The binder covered a largely loop-built surface of a cupin domain protein from Brevibacillus, taking in the target's C-terminal stretch and several residues nearer its N-terminus.

Target sequence: MKRFSFALTYGKNVTHYDSLHLIMSRIGKLPADTYMNCAYLSPQGKIGYHQATLPQLLLVLSGDGWVRTDTSDYVYVQSGDAVYWESGEWHETITESGMVSIILEATDLFRRISMLEYTEEGNSQT

Starting binder sequence: SYKQAAAMYYKQVFTLVELIKEAREKGEPKEDEDDYAEQLIDTGEDLIDLRIKHNRIDNAFRTIDQLLKVVPKDPAVKKLLIKILKKAIELNS

The two are predicted to dock like this:
């Protein structure tokens, strides 16, 4: 499991076409045969624990929740966070207050992600 | 925090350098290579600006070294180098 950010913090101010008060955050350049669905989770909802059949990207648009794998505890996710699972990873998504997300599935998805990946502190070339 | 943001930008720069190298080796479409190069320039500028803001001039020059590996002829590399040099002069005045 990998986590990315498309949050406002890392977006760019855009003024093309006389645009005003616009921040754009790149998400990716997806494969032509990408499956794309919107998931509406009501309060106390979940996307049940299952195995990814394709590489999968969860984009949290609003609300918040937690994701886990067979090898991790729950990790908090909120609006502007993305979660990537490889094909074959077991995963579950839960929410207390509700969450709206976009789910993308494709065979060549990872190389198409343009978002910044969350990293552990201290091992960067600073 | 600076440390977290610098780590995230650095990882993206490293990833894009590797994607460009791989695209060239495998003969991927030029459009895909050009998109990686555009993202690399944008991300590299953000990392340089962050490092300049925090007086990390040596690390800003090392970002130029990463760009030179795969996009040595891009006009943006010279512009970014000049930006770093201007800040370095300011800090010594």
């Amino acid at each position: 499991m990998k986590r990315f950010s498309f949050a406002l913090t890392y977006g760019k101010n855009v003024t093309h076409y006389d645009s005003l008060h616009l921040i754009m955050s790149r998400i990716g350049k997806l494969p032509a045969d990408t499956y794309m669905n919107c998931a509406y989770l009501s309060p106390q909802g979940k996307i049940g624990y299952h195995q990814a059949t394709l590489p999968q990207l969860l984009l949290v648009l609003s609300g918040d929740g937690w994701v886990r794998t067979d090898t991790s505890d729950y990790v908090y996710v909120q609006s502007g966070d993305a979660v990537y699972w490889e094909s074959g990873e077991w995963h579950e998504t839960i929410t207390e207050s509700g969450m709206v997300s976009i789910i993308l599935e494709a065979t060549d998805l990872f190389r198409r992600i343009s978002m910044l990946e969350y990293t552990e502190e201290g091992n960067s070339q600073t | 925090s600076y440390k977290q943001a610098a780590a995230m930008y650095y990882k993206q720069v490293f990833t894009l350098v590797e994607l460009i190298k791989e695209a060239r080796e495998k003969g991927e479409p030029k459009e895909d290579e050009d998109d990686y190069a555009e993202q690399l320039i944008d991300t590299g500028e953000d990392l340089i600006d962050l490092r300049i803001k925090h007086n990390r001039i040596d690390n800003a020059f090392r970002t130029i070294d990463q760009l030179l590996k795969v996009v040595p002829k891009d006009p943006a590399v010279k512009k970014l180098l000049i930006k770093i040099l201007k800040k370095a002069i300011e800090l010594n005045s």

Every structure and outcome described here was a computational prediction, and none was measured at the bench. Each step made substitutions in the running best, initially this helical 93-residue minibinder, and was compared with it.

The first step was Lys11→Phe/Gln12→Phe, in the binder's first helix. Lys11 had formed a salt bridge with target Glu117, and Gln12 had rested against target Leu116. The predicted interface became far weaker, and no reliable binding arrangement emerged. Removing the charge pair or adding bulky rings could have been responsible.

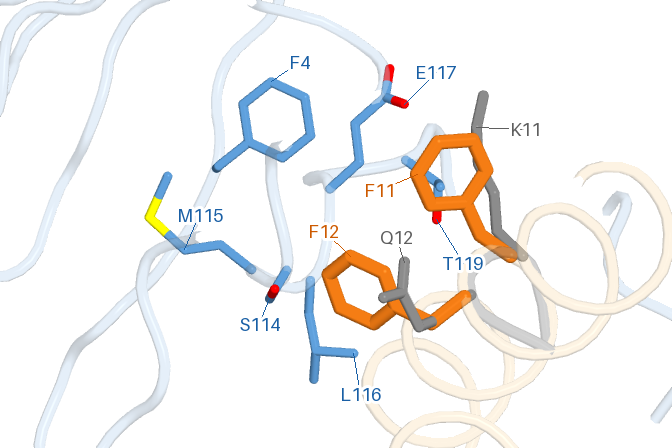
Lys11→Phe/Gln12→Phe laid onto the earlier pose near target Leu116, Glu117 and Thr119, with old side chains gray, new ones orange and target residues blue. These views use one predicted model apiece and draw its polar contacts as dashes; some don't hold up in repeat predictions, and the text doesn't count them.

Arg62→Ser shortened a third-helix residue that had no consistent contact with the target. The predicted outcome was a large loss. The variant could not be placed with confidence, a result the contacts did not explain.

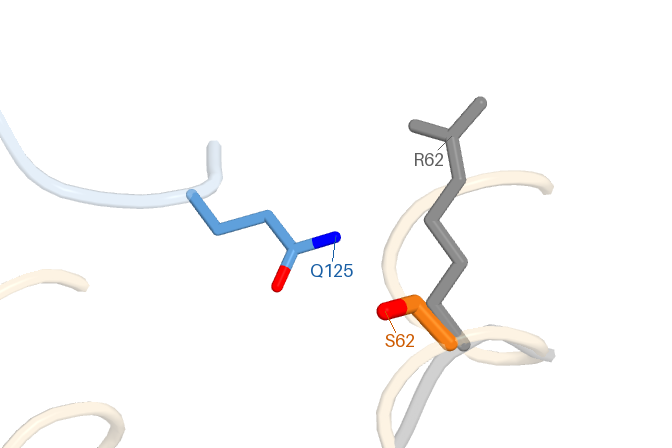
Arg62→Ser laid onto the earlier pose near target Gln125.

Tyr10→Phe/Asp32→Leu altered a first-helix ring lying against target Gln125 and a second-helix carboxylate paired with target Arg112. Modelled recognition was much poorer, again without a dependable pose. Both substitutions removed polar groups, and their effects could not be separated.

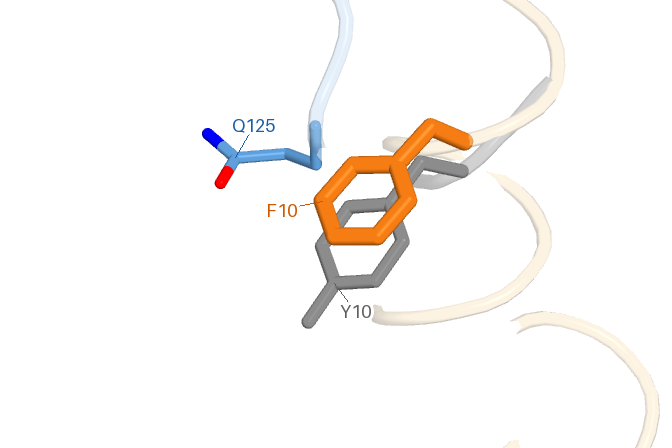
Tyr10→Phe beside target Gln125.

Tyr10→Trp enlarged the same ring beside target Gln125. The interface was predicted to strengthen, and this became the running best. Trp10 kept the contact, perhaps offering the glutamine a broader face, although binder Glu31 lost its salt bridge with target Lys29.

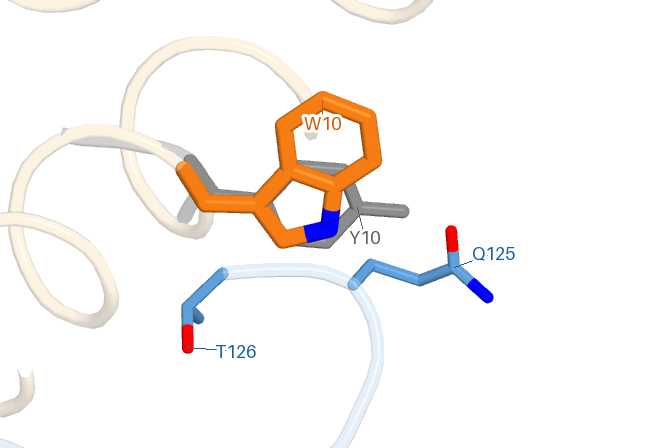
Tyr10→Trp with target Gln125 and Thr126.

Gln12→Arg lengthened the side chain resting on target Leu116. The computed outcome was a gain, and Arg12 was carried forward alongside Trp10. It retained Leu116, reached target Ser114 and hydrogen-bonded to the backbone of target Ile113. Arginine probably suited this loop because its long stem could pack while its tip donated a hydrogen bond.

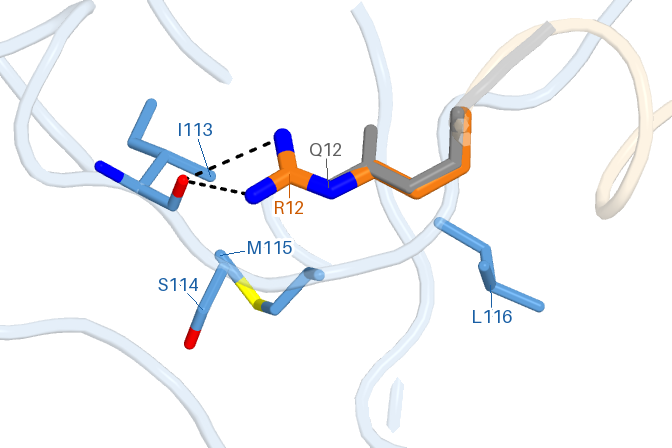
Gln12→Arg with target Ile113, Ser114, Met115 and Leu116.

Gln39→Glu/Arg62→Lys changed a second-helix residue touching target Ser114 and an arginine that now grazed target Ser124 and Gln125. Predicted recognition was intact but no better, so neither was kept. Glu39 still touched Ser114, Lys62 made no lasting contact, and binder Glu31 and Asp35 paired with target Lys29. Given the earlier serine result, position 62 may have needed length or positive charge.

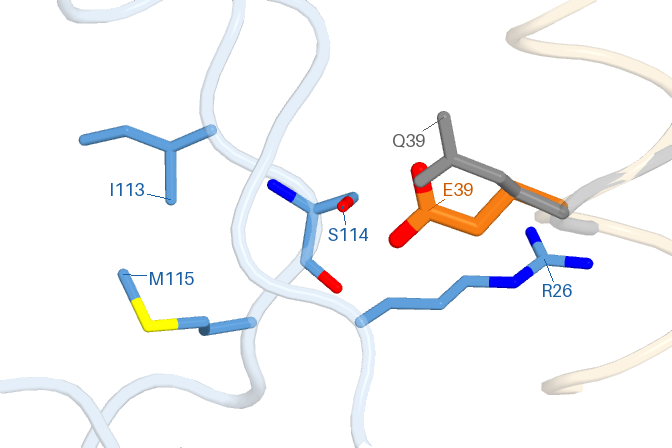
Gln39→Glu with target Arg26, Ile113, Ser114 and Met115.

Ala5→Gly removed a first-helix methyl group that only brushed target Tyr10. The modelled interface was neither stronger nor weaker, and the running best stood. Gly5 remained at the margin of that ring, suggesting that the methyl had contributed little.

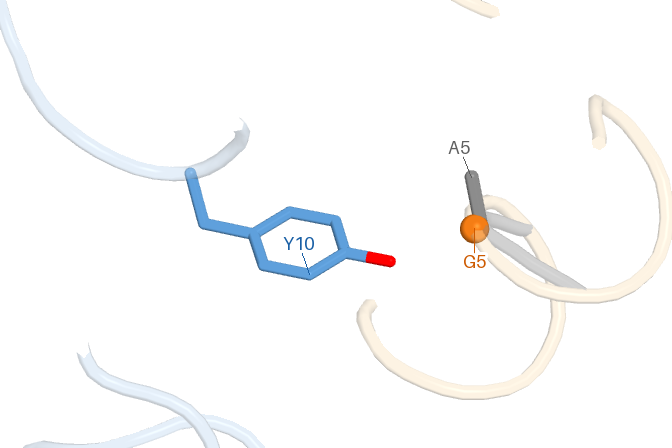
Ala5→Gly near target Tyr10.

Ala6→Ser added a hydroxyl where the first helix met target Thr126. The predicted outcome was a wash, and alanine stayed. Ser6 sat against the same threonine, apparently small enough to fit but forming no new hydrogen bond with it.

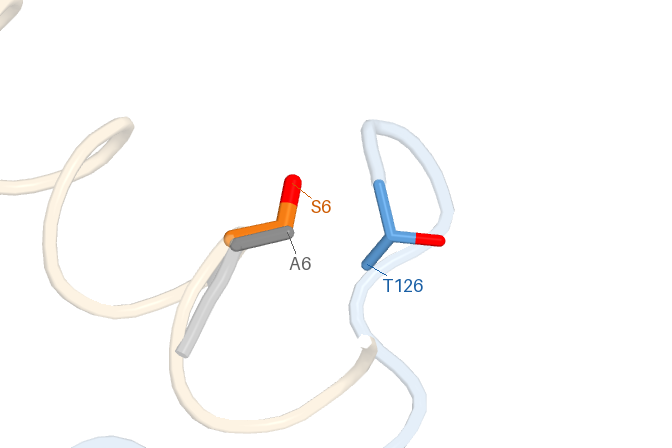
Ala6→Ser beside target Thr126.

Arg51→Ala truncated a second-helix side chain that hydrogen-bonded to the backbone of target Gln125 and Thr126. Computed recognition was poorer, and the substitution was dropped. Ala51 no longer engaged the target. Binder Arg62 picked up a bond to the Gln125 backbone, but this seemingly could not replace a long, basic residue at 51.

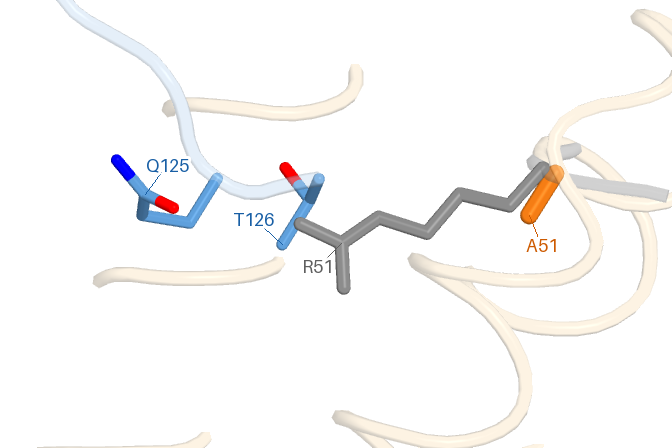
Arg51→Ala with target Gln125 and Thr126.

Tyr2→Asn replaced a ring near the binder's N-terminus that lay against target Thr126 and hydrogen-bonded to its backbone. Predicted interface strength held level, leaving the running best in place. Asn2 lost both interactions, and binder Arg51 let go of Gln125. Other residues around the target's tail may have held it adequately.

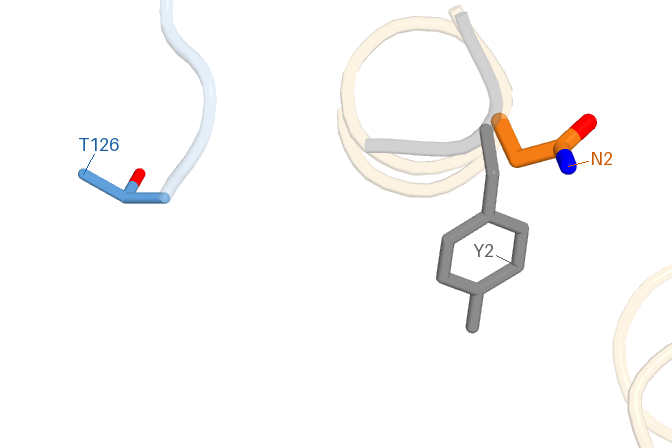
Tyr2→Asn near target Thr126.

Glu28→Ala removed a salt bridge between a binder loop and target Arg111. The computed result was a draw, and the substitution was not retained. Ala28 made no regular contact, and binder Lys26 now lay near the like-charged Arg111. The bridge was probably worth little, as is common for ion pairs exposed to water.

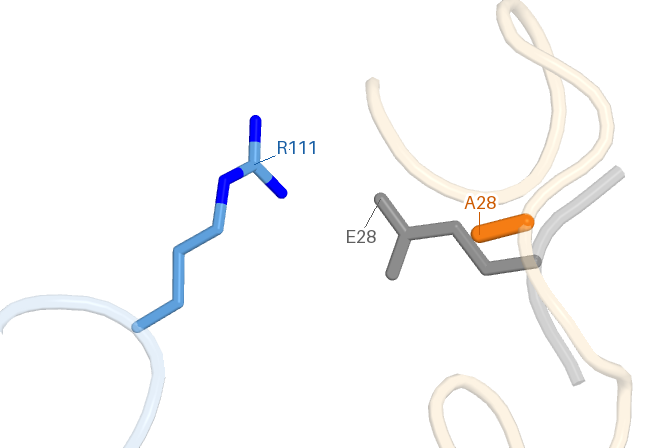
Glu28→Ala near target Arg111.

Gln39→Glu was next made alone, at the contact with target Ser114. Modelled recognition was essentially unchanged, and glutamine stayed. Glu39, similar in shape, preserved the contact. Binder Glu31 and Asp35 paired with target Lys29, and binder Asp42 with target Arg26, so additional salt bridges did not guarantee a better prediction.

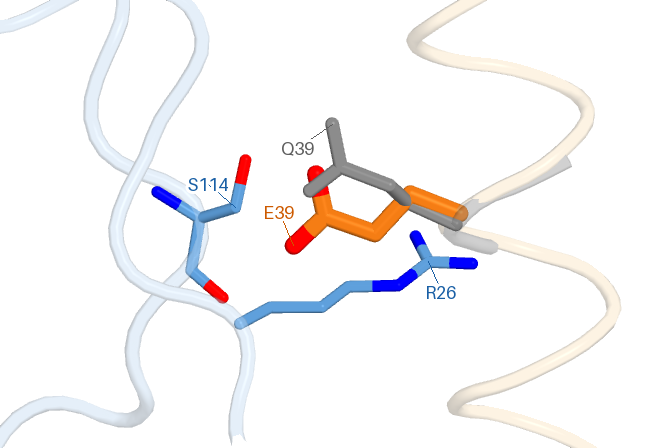
Gln39→Glu with target Arg26 and Ser114.

Asn59→Leu/Arg62→Tyr altered the third helix, where Asn59 hydrogen-bonded to the backbone of target Thr126 and Arg62 skimmed target Ser124 and Gln125. The predicted interface weakened, and the pair was discarded. Both new residues made only glancing contact with the tail. Leucine's side chain could not supply the hydrogen bond, though the loss of arginine might also have mattered.

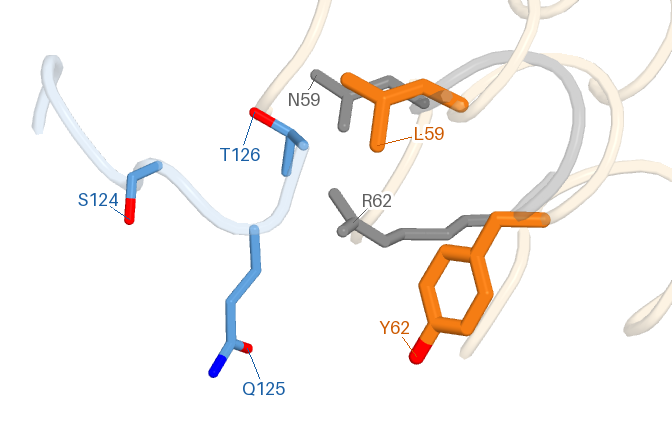
Asn59→Leu/Arg62→Tyr with target Ser124, Gln125 and Thr126.

Arg51→Lys exchanged the group that bonded to the backbone of target Gln125 and Thr126. The modelled outcome was neither gain nor loss, and arginine remained. Lys51 scarcely reached Thr126 and made neither bond. Set beside the alanine result, this suggested that positive charge or length mattered more than those particular hydrogen bonds.

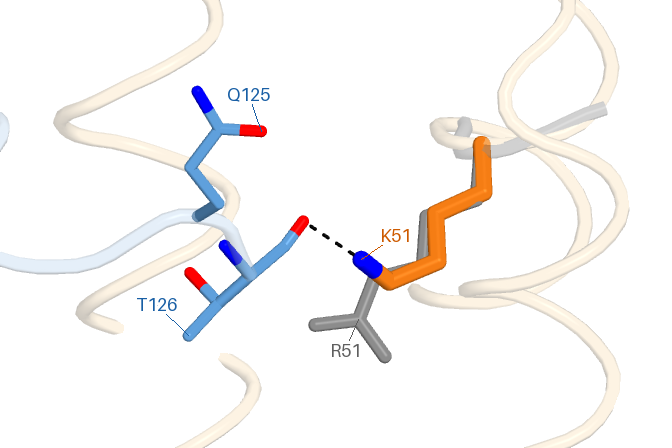
Arg51→Lys with target Gln125 and Thr126.

Ala6→Gln/Glu31→Arg enlarged the residue against target Thr126 and reversed a second-helix charge at the fringe of target Lys29. Predicted recognition was poorer, and neither was kept. Gln6 lost the threonine, Arg31 brought positive charge near the lysine, and binder Asp32 parted from target Arg112. Binder Tyr2 and Arg51 also gave up hydrogen bonds to the tail. Crowding, repulsion or both were plausible causes.

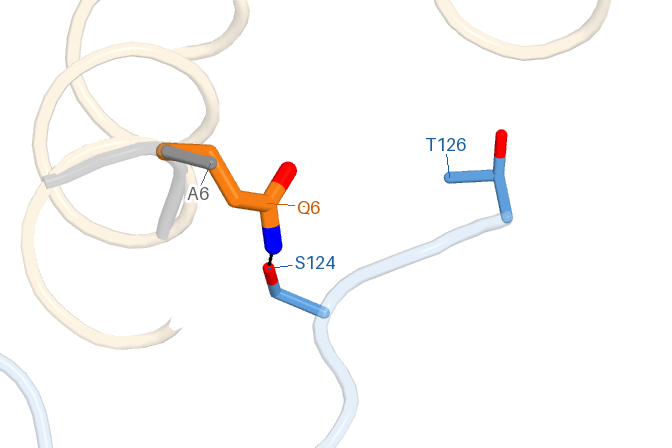
Ala6→Gln near target Ser124 and Thr126.

Tyr36→Glu/Gln39→His changed the second helix, where Tyr36 hydrogen-bonded to target Arg111, including its backbone, and Gln39 touched target Ser114. The computed interface became far weaker, and the running best stood. Glu36 formed a salt bridge with Arg111 but lost the backbone bond, while His39 still met Ser114. A charge pair may have been a poor exchange for the ring, although histidine could not be excluded as the cause.

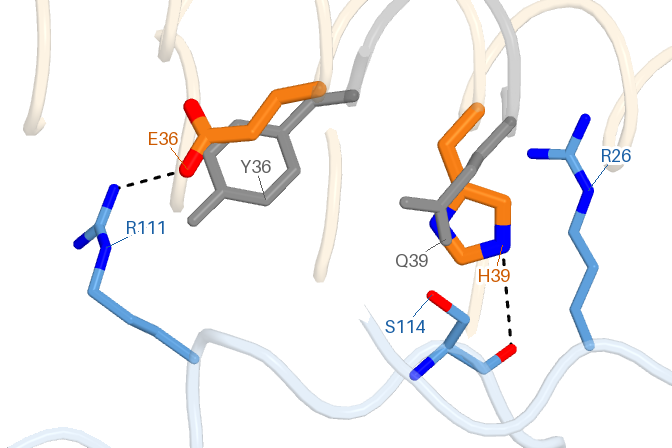
Tyr36→Glu/Gln39→His with target Arg26, Arg111 and Ser114.

Lys11→Tyr replaced the lysine that lay along target Glu117 and formed a salt bridge with it. The predicted outcome was a heavy loss, so lysine stayed. Tyr11 rested on target Glu117 and Thr119 but had no charge to offer. Here a single substitution isolated the position, suggesting that aromatic packing could not stand in for the flexible, positive side chain.

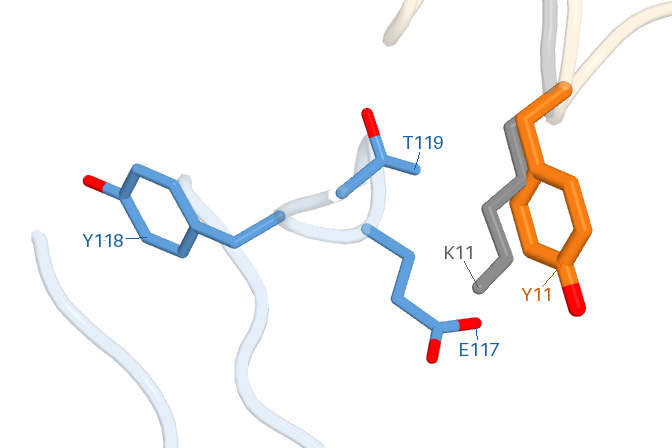
Lys11→Tyr with target Glu117, Tyr118 and Thr119.

Gln4→Glu/Tyr36→Trp altered a first-helix residue lightly touching target Tyr118 and Glu121, together with the ring hydrogen-bonded to target Arg111. Modelled recognition was better, and both were carried forward. Trp36 kept the backbone bond and now packed against Arg111, while Glu4 lay against Glu121 despite their like charges. A broad indole often suits arginine, but neither substitution was tested alone, so the credit belonged to the pair.

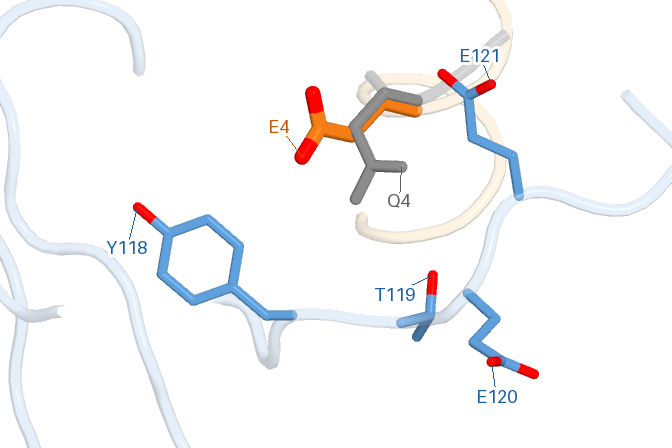
Gln4→Glu with target Tyr118, Thr119, Glu120 and Glu121.

This variant, Gln4→Glu/Tyr10→Trp/Gln12→Arg/Tyr36→Trp, was the best overall. Its interface was confidently modelled, and its predicted binding was far better than that of the starting design.

Final binder sequence: SYKEAAAMYWKRVFTLVELIKEAREKGEPKEDEDDWAEQLIDTGEDLIDLRIKHNRIDNAFRTIDQLLKVVPKDPAVKKLLIKILKKAIELNS

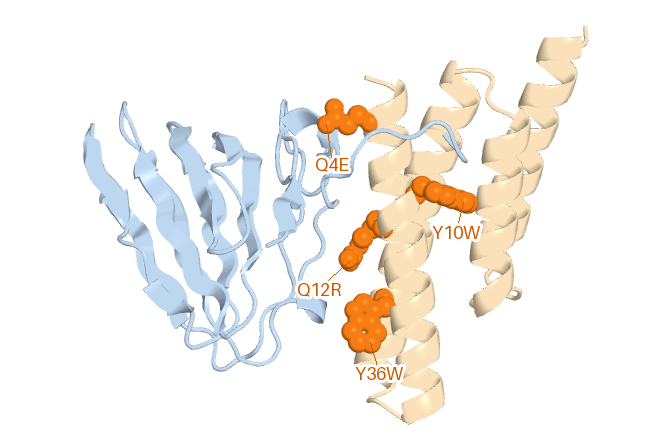
The final complex, with the target pale blue, the binder pale orange and the side chains that differ from the start as orange spheres.

The predictions favored a binder that followed the target's C-terminal stretch from Arg111 to Thr126. On the first helix, they favored tryptophan at 10 against target Gln125, lysine at 11 opposite target Glu117, and arginine at 12 reaching the backbone of target Ile113. Binder Met8 and Tyr9 supplied packing against target Tyr10 and Leu116, though neither was varied. On the second helix, the preference was for a long, basic residue at 51 and, with the evidence coming only from paired substitutions, an aromatic ring at 36 beside target Arg111. Arginine or lysine at 62 also appeared worth keeping.

Less certainly, the predictions favored a small residue at binder position 6, a hydrogen-bond donor at 59 and an acid at 32 facing target Arg112, while positions 2, 5, 28 and 39 tolerated some change. They argued against an aromatic residue at 11, against cutting back the basic side chains at 51 and 62, and against treating extra salt bridges as evidence of improvement.